Scientist: The target is an archaeal histidine kinase, possibly a single domain of it: MPEKELDDKILSLLEKNPALSAVELADVLKISEKTIQTRLEEMGDSRQTILIIDDEPDAIIAAKRALQSEGYNVIEAYNGKTGLEAIEEKTPDLILLDVMMPDMDGFEICKQLKKDELYNHIPIIMLTAKGEVDDRIEGIETGADDYITKPFNLRELKARIRMVLRRAQN

The starting minibinder is: MVETARELLEEAKRTGDPRVFFALRVKNKVLYRSIIREARAGEFKSREEFREALDLVRETRAFLARNRNR

The predicted pose of the binder on its target:
Amino acid sequence: MPEKELDDKILSLLEKNPALSAVELADVLKISEKTIQTRLEEMGDSRQTILIIDDEPDAIIAAKRALQSEGYNVIEAYNGKTGLEAIEEKTPDLILLDVMMPDMDGFEICKQLKKDELYNHIPIIMLTAKGEVDDRIEGIETGADDYITKPFNLRELKARIRMVLRRAQN
Amino acid sequence: MVETARELLEEAKRTGDPRVFFALRVKNKVLYRSIIREARAGEFKSREEFREALDLVRETRAFLARNRNR
């Protein structure tokens, strides 16, 4: 059974009966108690989750490693469609959103998310090219919380993420 | 479910108990997924009910983020 499908079933059961124990969940789902306990530990994980939406794998790899070393849980999506699916499924604490993707305009995705009551509380940092920052920001209010120019300075990325997350905590 | 989640949030604030924080993290994820499901299905009875539930999820996420090492 895929991990996502198992997690969804566990959450659905806990929604109906929050007092269910790992033993009881294991019995209902016909899955080992150890497997259930592992999933519950991940669900109760205190780490903040960052979703990176970018179609360039090399850019994601370096950022993911750097952010994981800071103690974040990092989820990746390689296009706009799967990025939007991940937002609904995982409900991240912060989104790094590339502007230029083959399937969707990142600025339009940002506007869409900031207008959606379900998701408008999730901070978004745009990943932009130098020219895009100068031209697009001056003329467009996207609602983004911050912008970082590619290629990433990983030290800057970490600092901006911390700053944005701190503001969202209030 | 909203009442139970709010009670758990207040207990976490009062006691600082790591077991309460664990339960709160799981409970808040359950609540948020329920809100998303109900909103997509058009099943909320009122704007006030929807807003109250969503506000609690957001408040809880902020609280948990400020108290990450619990």

Colleague: All structures and binding changes here are computed, not measured.

Scientist: What does Arg68Asn do to the binder?

Colleague: Arg68 sits in a loop and grazes the target's Ser46 and Gln48. Predicted affinity decreases sharply, so the starting design remains the parent, the best so far. The variant cannot be placed reliably on the target, which such light contacts hardly explain.

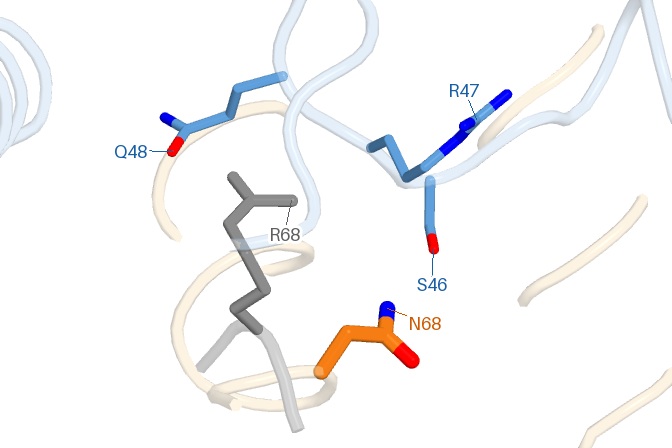
Arg68Asn, with the old side chain gray, the new one orange, and target Ser46, Arg47 and Gln48 blue. Dashes in these pictures mark polar contacts in a single prediction; the text follows the consensus of the predictions, so the two can differ.

Scientist: And Phe22Leu, in helix 2?

Colleague: Phe22 rests against the target's Leu40, Glu41 and Gly44. Computed binding goes up, and this becomes the parent. Leucine keeps Glu41 and Gly44 but gives up Leu40, while contacts shift elsewhere. Nothing there clearly accounts for the gain.

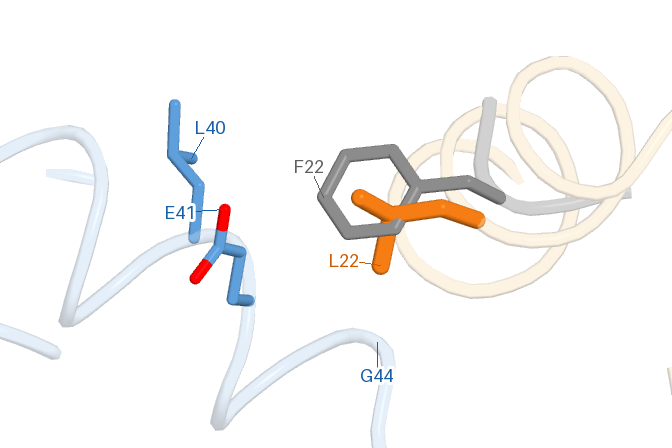
Phe22Leu beside target Leu40, Glu41 and Gly44.

Scientist: What about Arg58Leu, in helix 3?

Colleague: Arg58 hydrogen-bonds to the target's Asn120, His121 and Glu117 backbone, and also lies against His121. The modelled interaction gets much weaker, so the parent stays. Leucine retains only the His121 packing, and binder Leu22 loses its contacts, suggesting that this parent sits differently without those bonds.

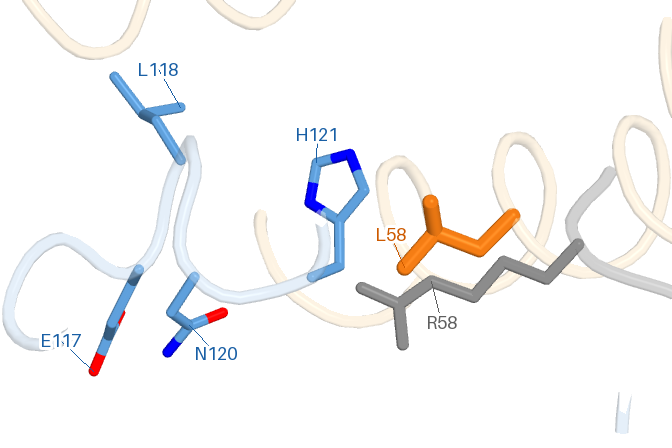
Arg58Leu with target Glu117, Asn120 and His121.

Scientist: How does Ala65Leu fare?

Colleague: Ala65, on helix 3, touches target Gln169. The variant comes out far behind in the prediction. Leucine reaches target Gln48 and adds a backbone hydrogen bond to Gln169, but binder Tyr32 and Arg58 lose their hydrogen bonds to target His121. The extra bulk may disturb the fit.

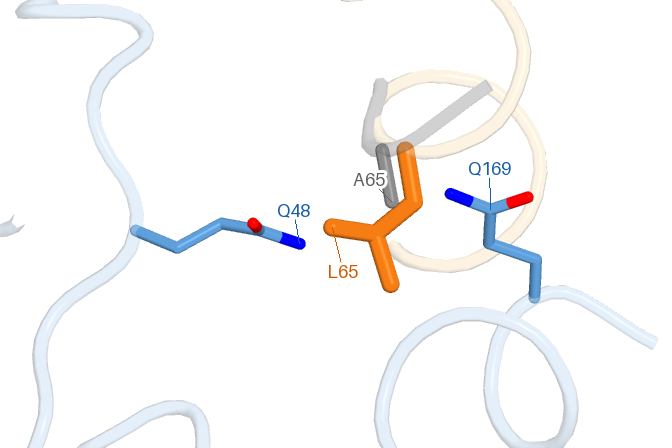
Ala65Leu near target Gln48 and Gln169.

Scientist: What happens with Arg40Val?

Colleague: Arg40, on helix 2, forms a salt bridge with target Asp116. Computed binding goes down steeply, and no dependable bound arrangement emerges. A short, uncharged valine cannot pair with that carboxylate, which probably explains the loss.

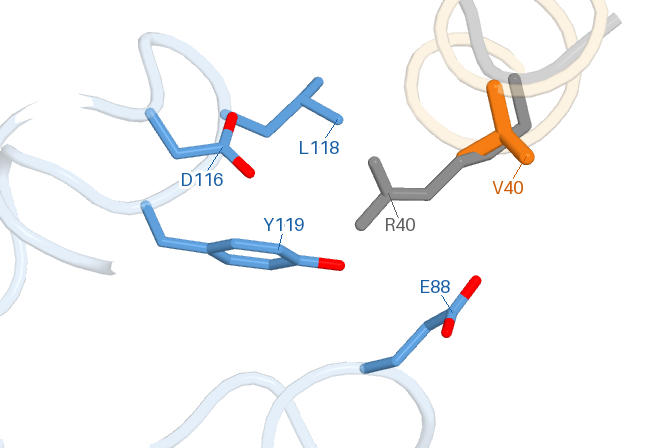
Arg40Val overlaid on the parent's pose, with target Glu88, Asp116, Leu118 and Tyr119.

Scientist: And Arg33Ser, on the same helix?

Colleague: Arg33 makes salt bridges with the target's Asp8 and Glu15 and lies along Leu11 and Glu15. Predicted affinity decreases greatly, and the binder's placement becomes uncertain. Serine presumably lacks both the reach and the charge to span these acids.

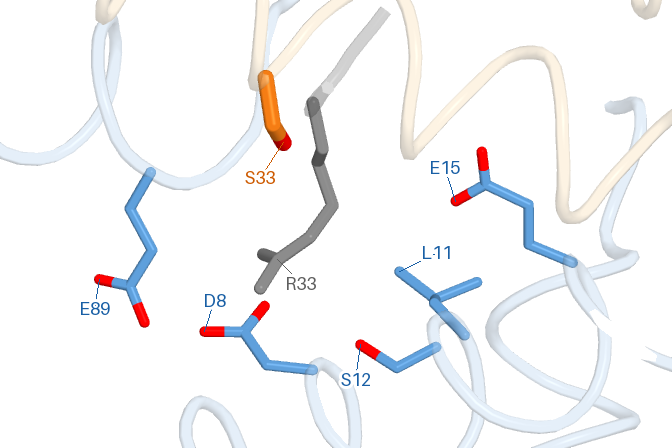
Arg33Ser facing target Asp8, Leu11, Ser12 and Glu15.

Scientist: Next door, what does Ser34Gln do?

Colleague: Ser34 only brushes target Glu15. Computed binding is about level, so the parent is kept. Glutamine settles against Glu15, while binder Lys29 loses touch with target Leu11, perhaps an even trade.

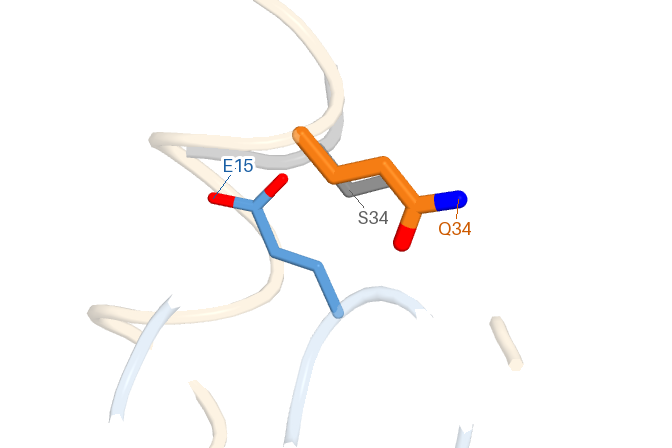
Ser34Gln beside target Glu15.

Scientist: How about Arg61Lys?

Colleague: From helix 3, Arg61 pairs with target Asp93 and hydrogen-bonds to the target backbone at Thr91 and Pro92. The modelled interaction is essentially unchanged, and arginine stays. Lysine keeps the salt bridge without the backbone bonds, suggesting that positive charge matters most here.

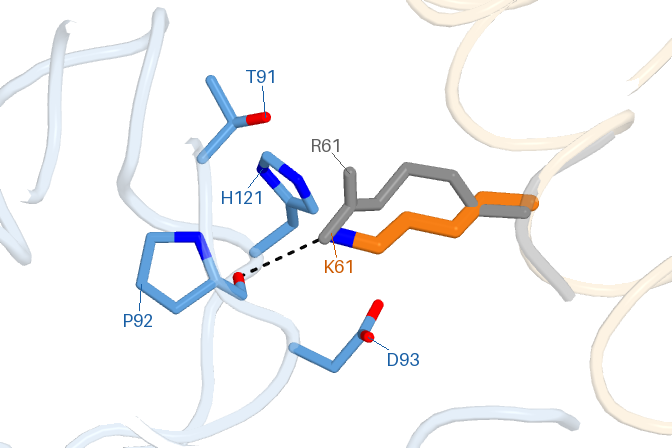
Arg61Lys with target Thr91, Pro92 and Asp93.

Scientist: What does Arg58Tyr give?

Colleague: It replaces the arginine bonded to target Glu117, Asn120 and His121. Predicted affinity holds roughly steady, and the parent stands. Tyrosine leans on His121 and hydrogen-bonds to the backbone of target Leu118, so its ring and hydroxyl may compensate for the lost bonds.

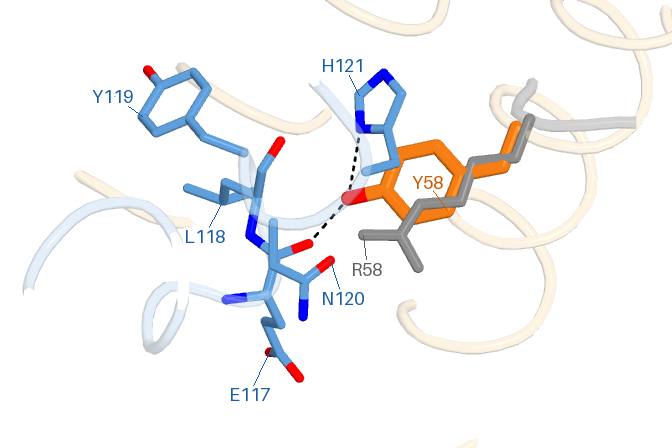
Arg58Tyr among target Glu117, Leu118, Asn120 and His121.

Scientist: And Lys27Phe?

Colleague: Lys27, on helix 2, scarcely reaches Pro18 in a target loop. This step comes out ahead in the prediction, making Phe22Leu+Lys27Phe the parent. Phenylalanine packs against Pro18, and binder Met1 now meets target Glu15. Proline's nonpolar ring probably suits an aromatic face better than a flexible, charged side chain.

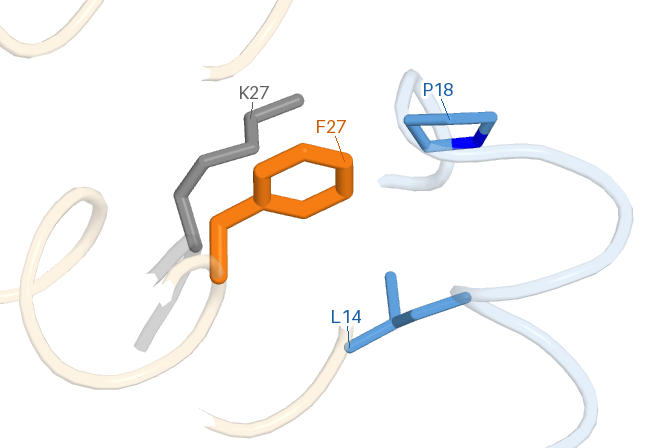
Lys27Phe near target Leu14 and Pro18.

Scientist: What does Arg58Leu do on this parent?

Colleague: Arg58 still bonds to target Glu117, Asn120 and His121. Predicted affinity increases, and the substitution is carried forward. Leucine again keeps only the His121 packing, and binder Ala62 and Arg66 stop packing against target Gln169, but this time binder Leu22 holds its contacts. The parents in the two Arg58Leu steps differ only at position 27, so Phe27 may steady the binder enough to make arginine's bonds dispensable. The contacts don't show why leucine then does better.

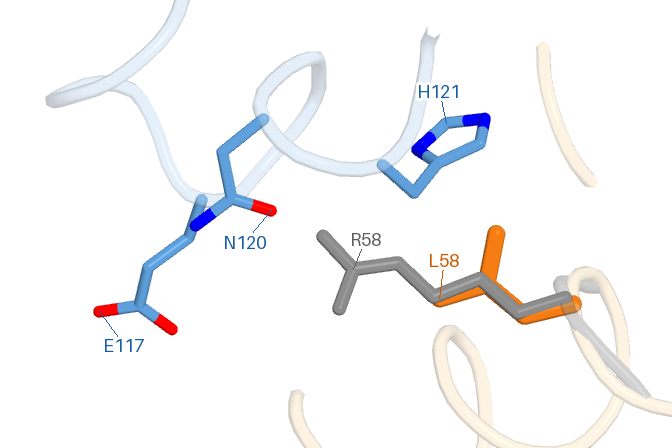
Arg58Leu beside target Glu117, Asn120 and His121.

Scientist: What about the reversal, Leu22Phe?

Colleague: Leu22 touches target Glu41 and Gly44. Computed binding hardly moves, and leucine stays. Phenylalanine exchanges Glu41 for target Leu40, while binder Arg68 lets go of target Ser46 and Gln48. Leucine's earlier advantage apparently depends on the surrounding sequence.

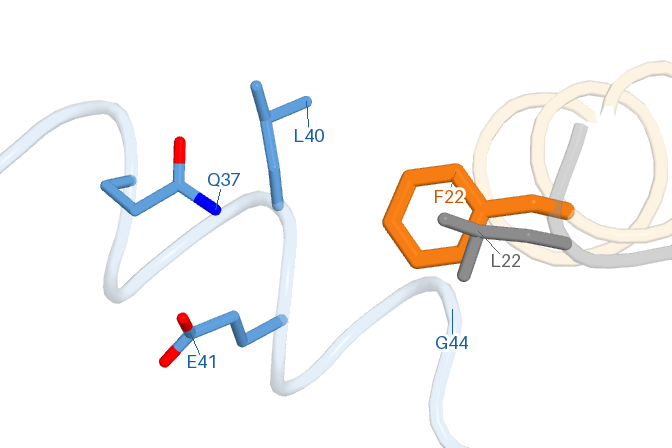
Leu22Phe with target Leu40, Glu41 and Gly44.

Scientist: And Ser34His?

Colleague: In this parent, Ser34 rests on target Glu15. The two designs come out about even in the prediction, so serine remains. Histidine adds a hydrogen bond to Glu15, but that may merely replace bonds to water.

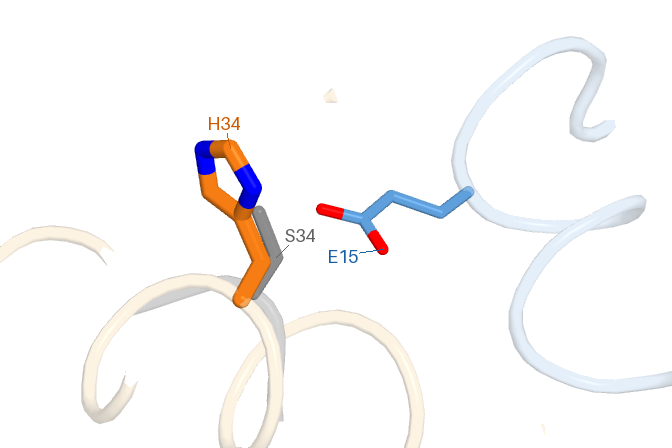
Ser34His next to target Glu15.

Scientist: How does Arg33Asn turn out?

Colleague: Arg33 bridges target Asp8 and Glu15, lies against Leu11 and here also hydrogen-bonds to Ser12. The modelled interaction gets far weaker. Asparagine only skims Leu11, and binder Ile36 loses target Glu88 and Tyr119. As with serine, a short polar group seems unable to replace a long, positive one.

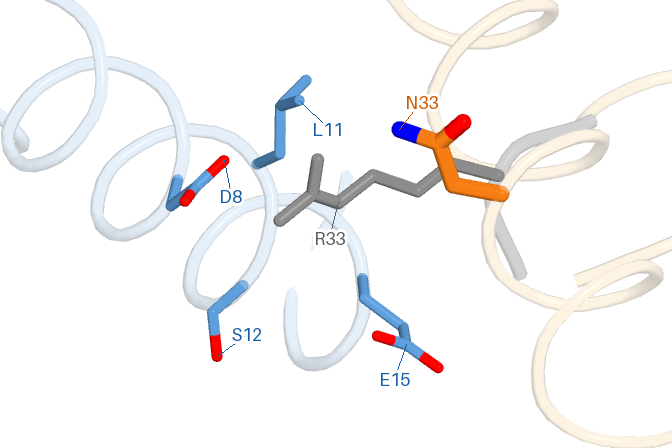
Arg33Asn opposite target Asp8, Leu11, Ser12 and Glu15.

Scientist: What of Thr4Leu, in helix 1?

Colleague: Thr4 has only a glancing contact with target Pro18. Predicted affinity is much the same, and the parent is retained. Leucine's contact is equally faint, so this position is probably peripheral.

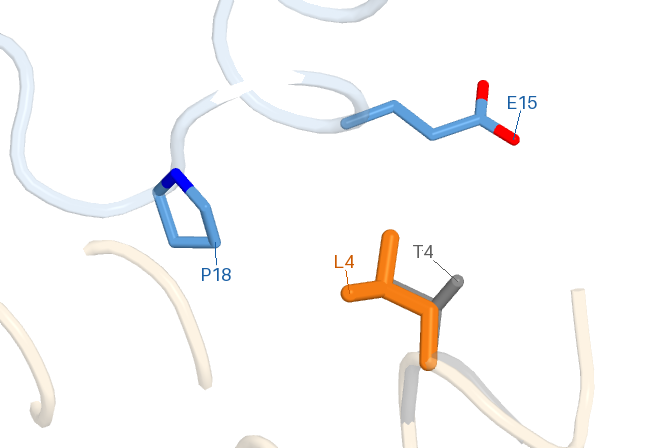
Thr4Leu, with the parent overlaid on the variant's pose, near target Glu15 and Pro18.

Scientist: And Leu22Met?

Colleague: Leu22 sits against target Glu41 and Gly44. There is no real change in computed binding, so leucine is kept. Methionine covers the same residues, suggesting that this patch accepts several sizeable nonpolar side chains.

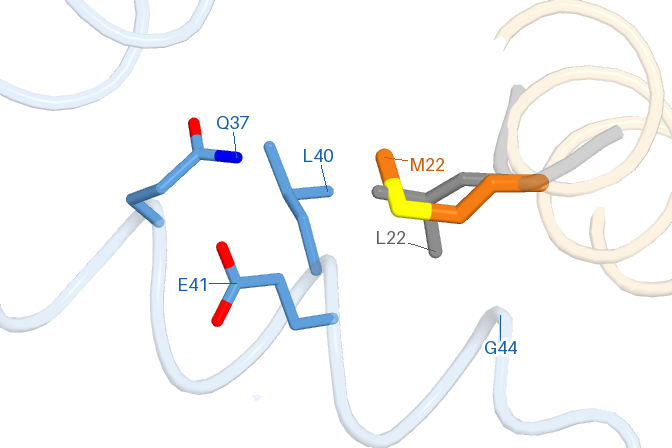
Leu22Met beside target Leu40, Glu41 and Gly44.

Scientist: What does Ala65Leu do on the current parent?

Colleague: Ala65 still contacts target Gln169. The variant comes out behind in the prediction. Leucine again adds target Gln48, yet it loses on both parents, so a small residue probably fits this spot better.

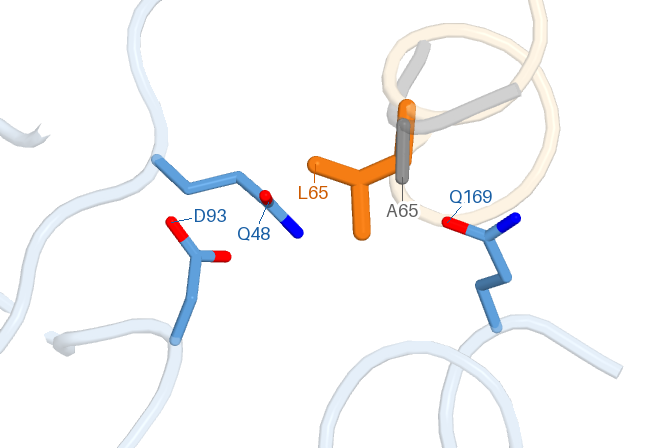
Ala65Leu with target Gln48, Asp93 and Gln169.

Scientist: How about Phe44Pro?

Colleague: Phe44 lies in a loop and has no persistent contact with the target. The modelled interaction stays about as strong, and the parent is unchanged. Proline makes no lasting contact either, and the loop seems to tolerate its rigidity.

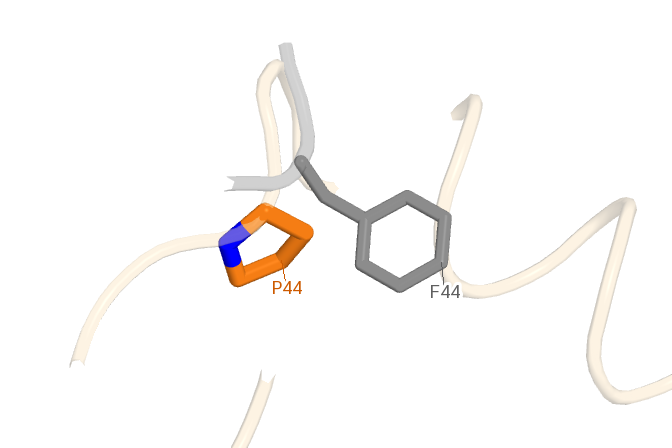
Phe44Pro, with no target residue close enough to draw.

Scientist: What happens with Val26His?

Colleague: Val26, on helix 2, nestles against target Leu40 and Met43. Computed binding goes down sharply, so valine stays. Histidine touches target Leu11 and Met43, while binder Phe27 leaves target Pro18 and binder Leu22 leaves target Glu41. A larger, polar ring on this hydrophobic patch probably displaces the binder.

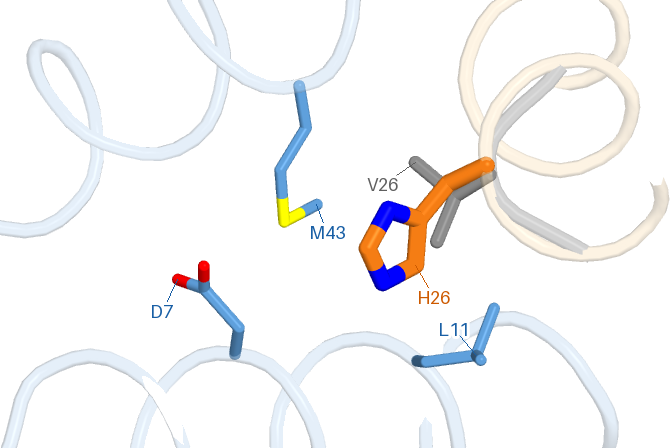
Val26His, with the parent overlaid on the variant's pose, near target Asp7, Leu11 and Met43.

Scientist: Which design ranks highest overall?

Colleague: Phe22Leu+Lys27Phe+Arg58Leu, which comes out far ahead of the start in the prediction and has a confidently modelled interface. Its sequence is: MVETARELLEEAKRTGDPRVFLALRVFNKVLYRSIIREARAGEFKSREEFREALDLVLETRAFLARNRNR

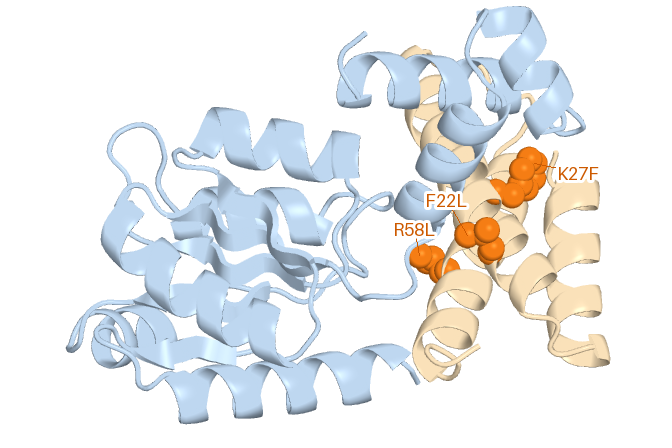
The whole complex, with the target pale blue, the binder pale orange and the side chains from Phe22Leu+Lys27Phe+Arg58Leu as orange spheres.

Scientist: So what does this target want from a binder?

Colleague: The predictions favor an interface carried by helices 2 and 3. Along the first part of helix 2, they prefer nonpolar side chains: leucine, methionine or phenylalanine at 22 near target Gly44, a compact valine at 26 against target Leu40 and Met43, and phenylalanine at 27 on target Pro18.

They also favor long, positive side chains opposite the target's acids: binder Arg33 for Asp8 and Glu15, binder Arg40 for Asp116, and arginine or lysine at 61 for Asp93. Against target His121, leucine at 58 is preferred with Phe27 present, whereas arginine or tyrosine serves without it. Binder Tyr32, Ile36 and Phe50 pack around target Leu118, though no substitution tests them.

The predictions argue against short, neutral replacements for binder Arg33, Arg40 or Arg68, against histidine at 26, and against leucine's bulk at 65. The substitutions tried at binder positions 4, 34 and 44 make little difference to expected binding.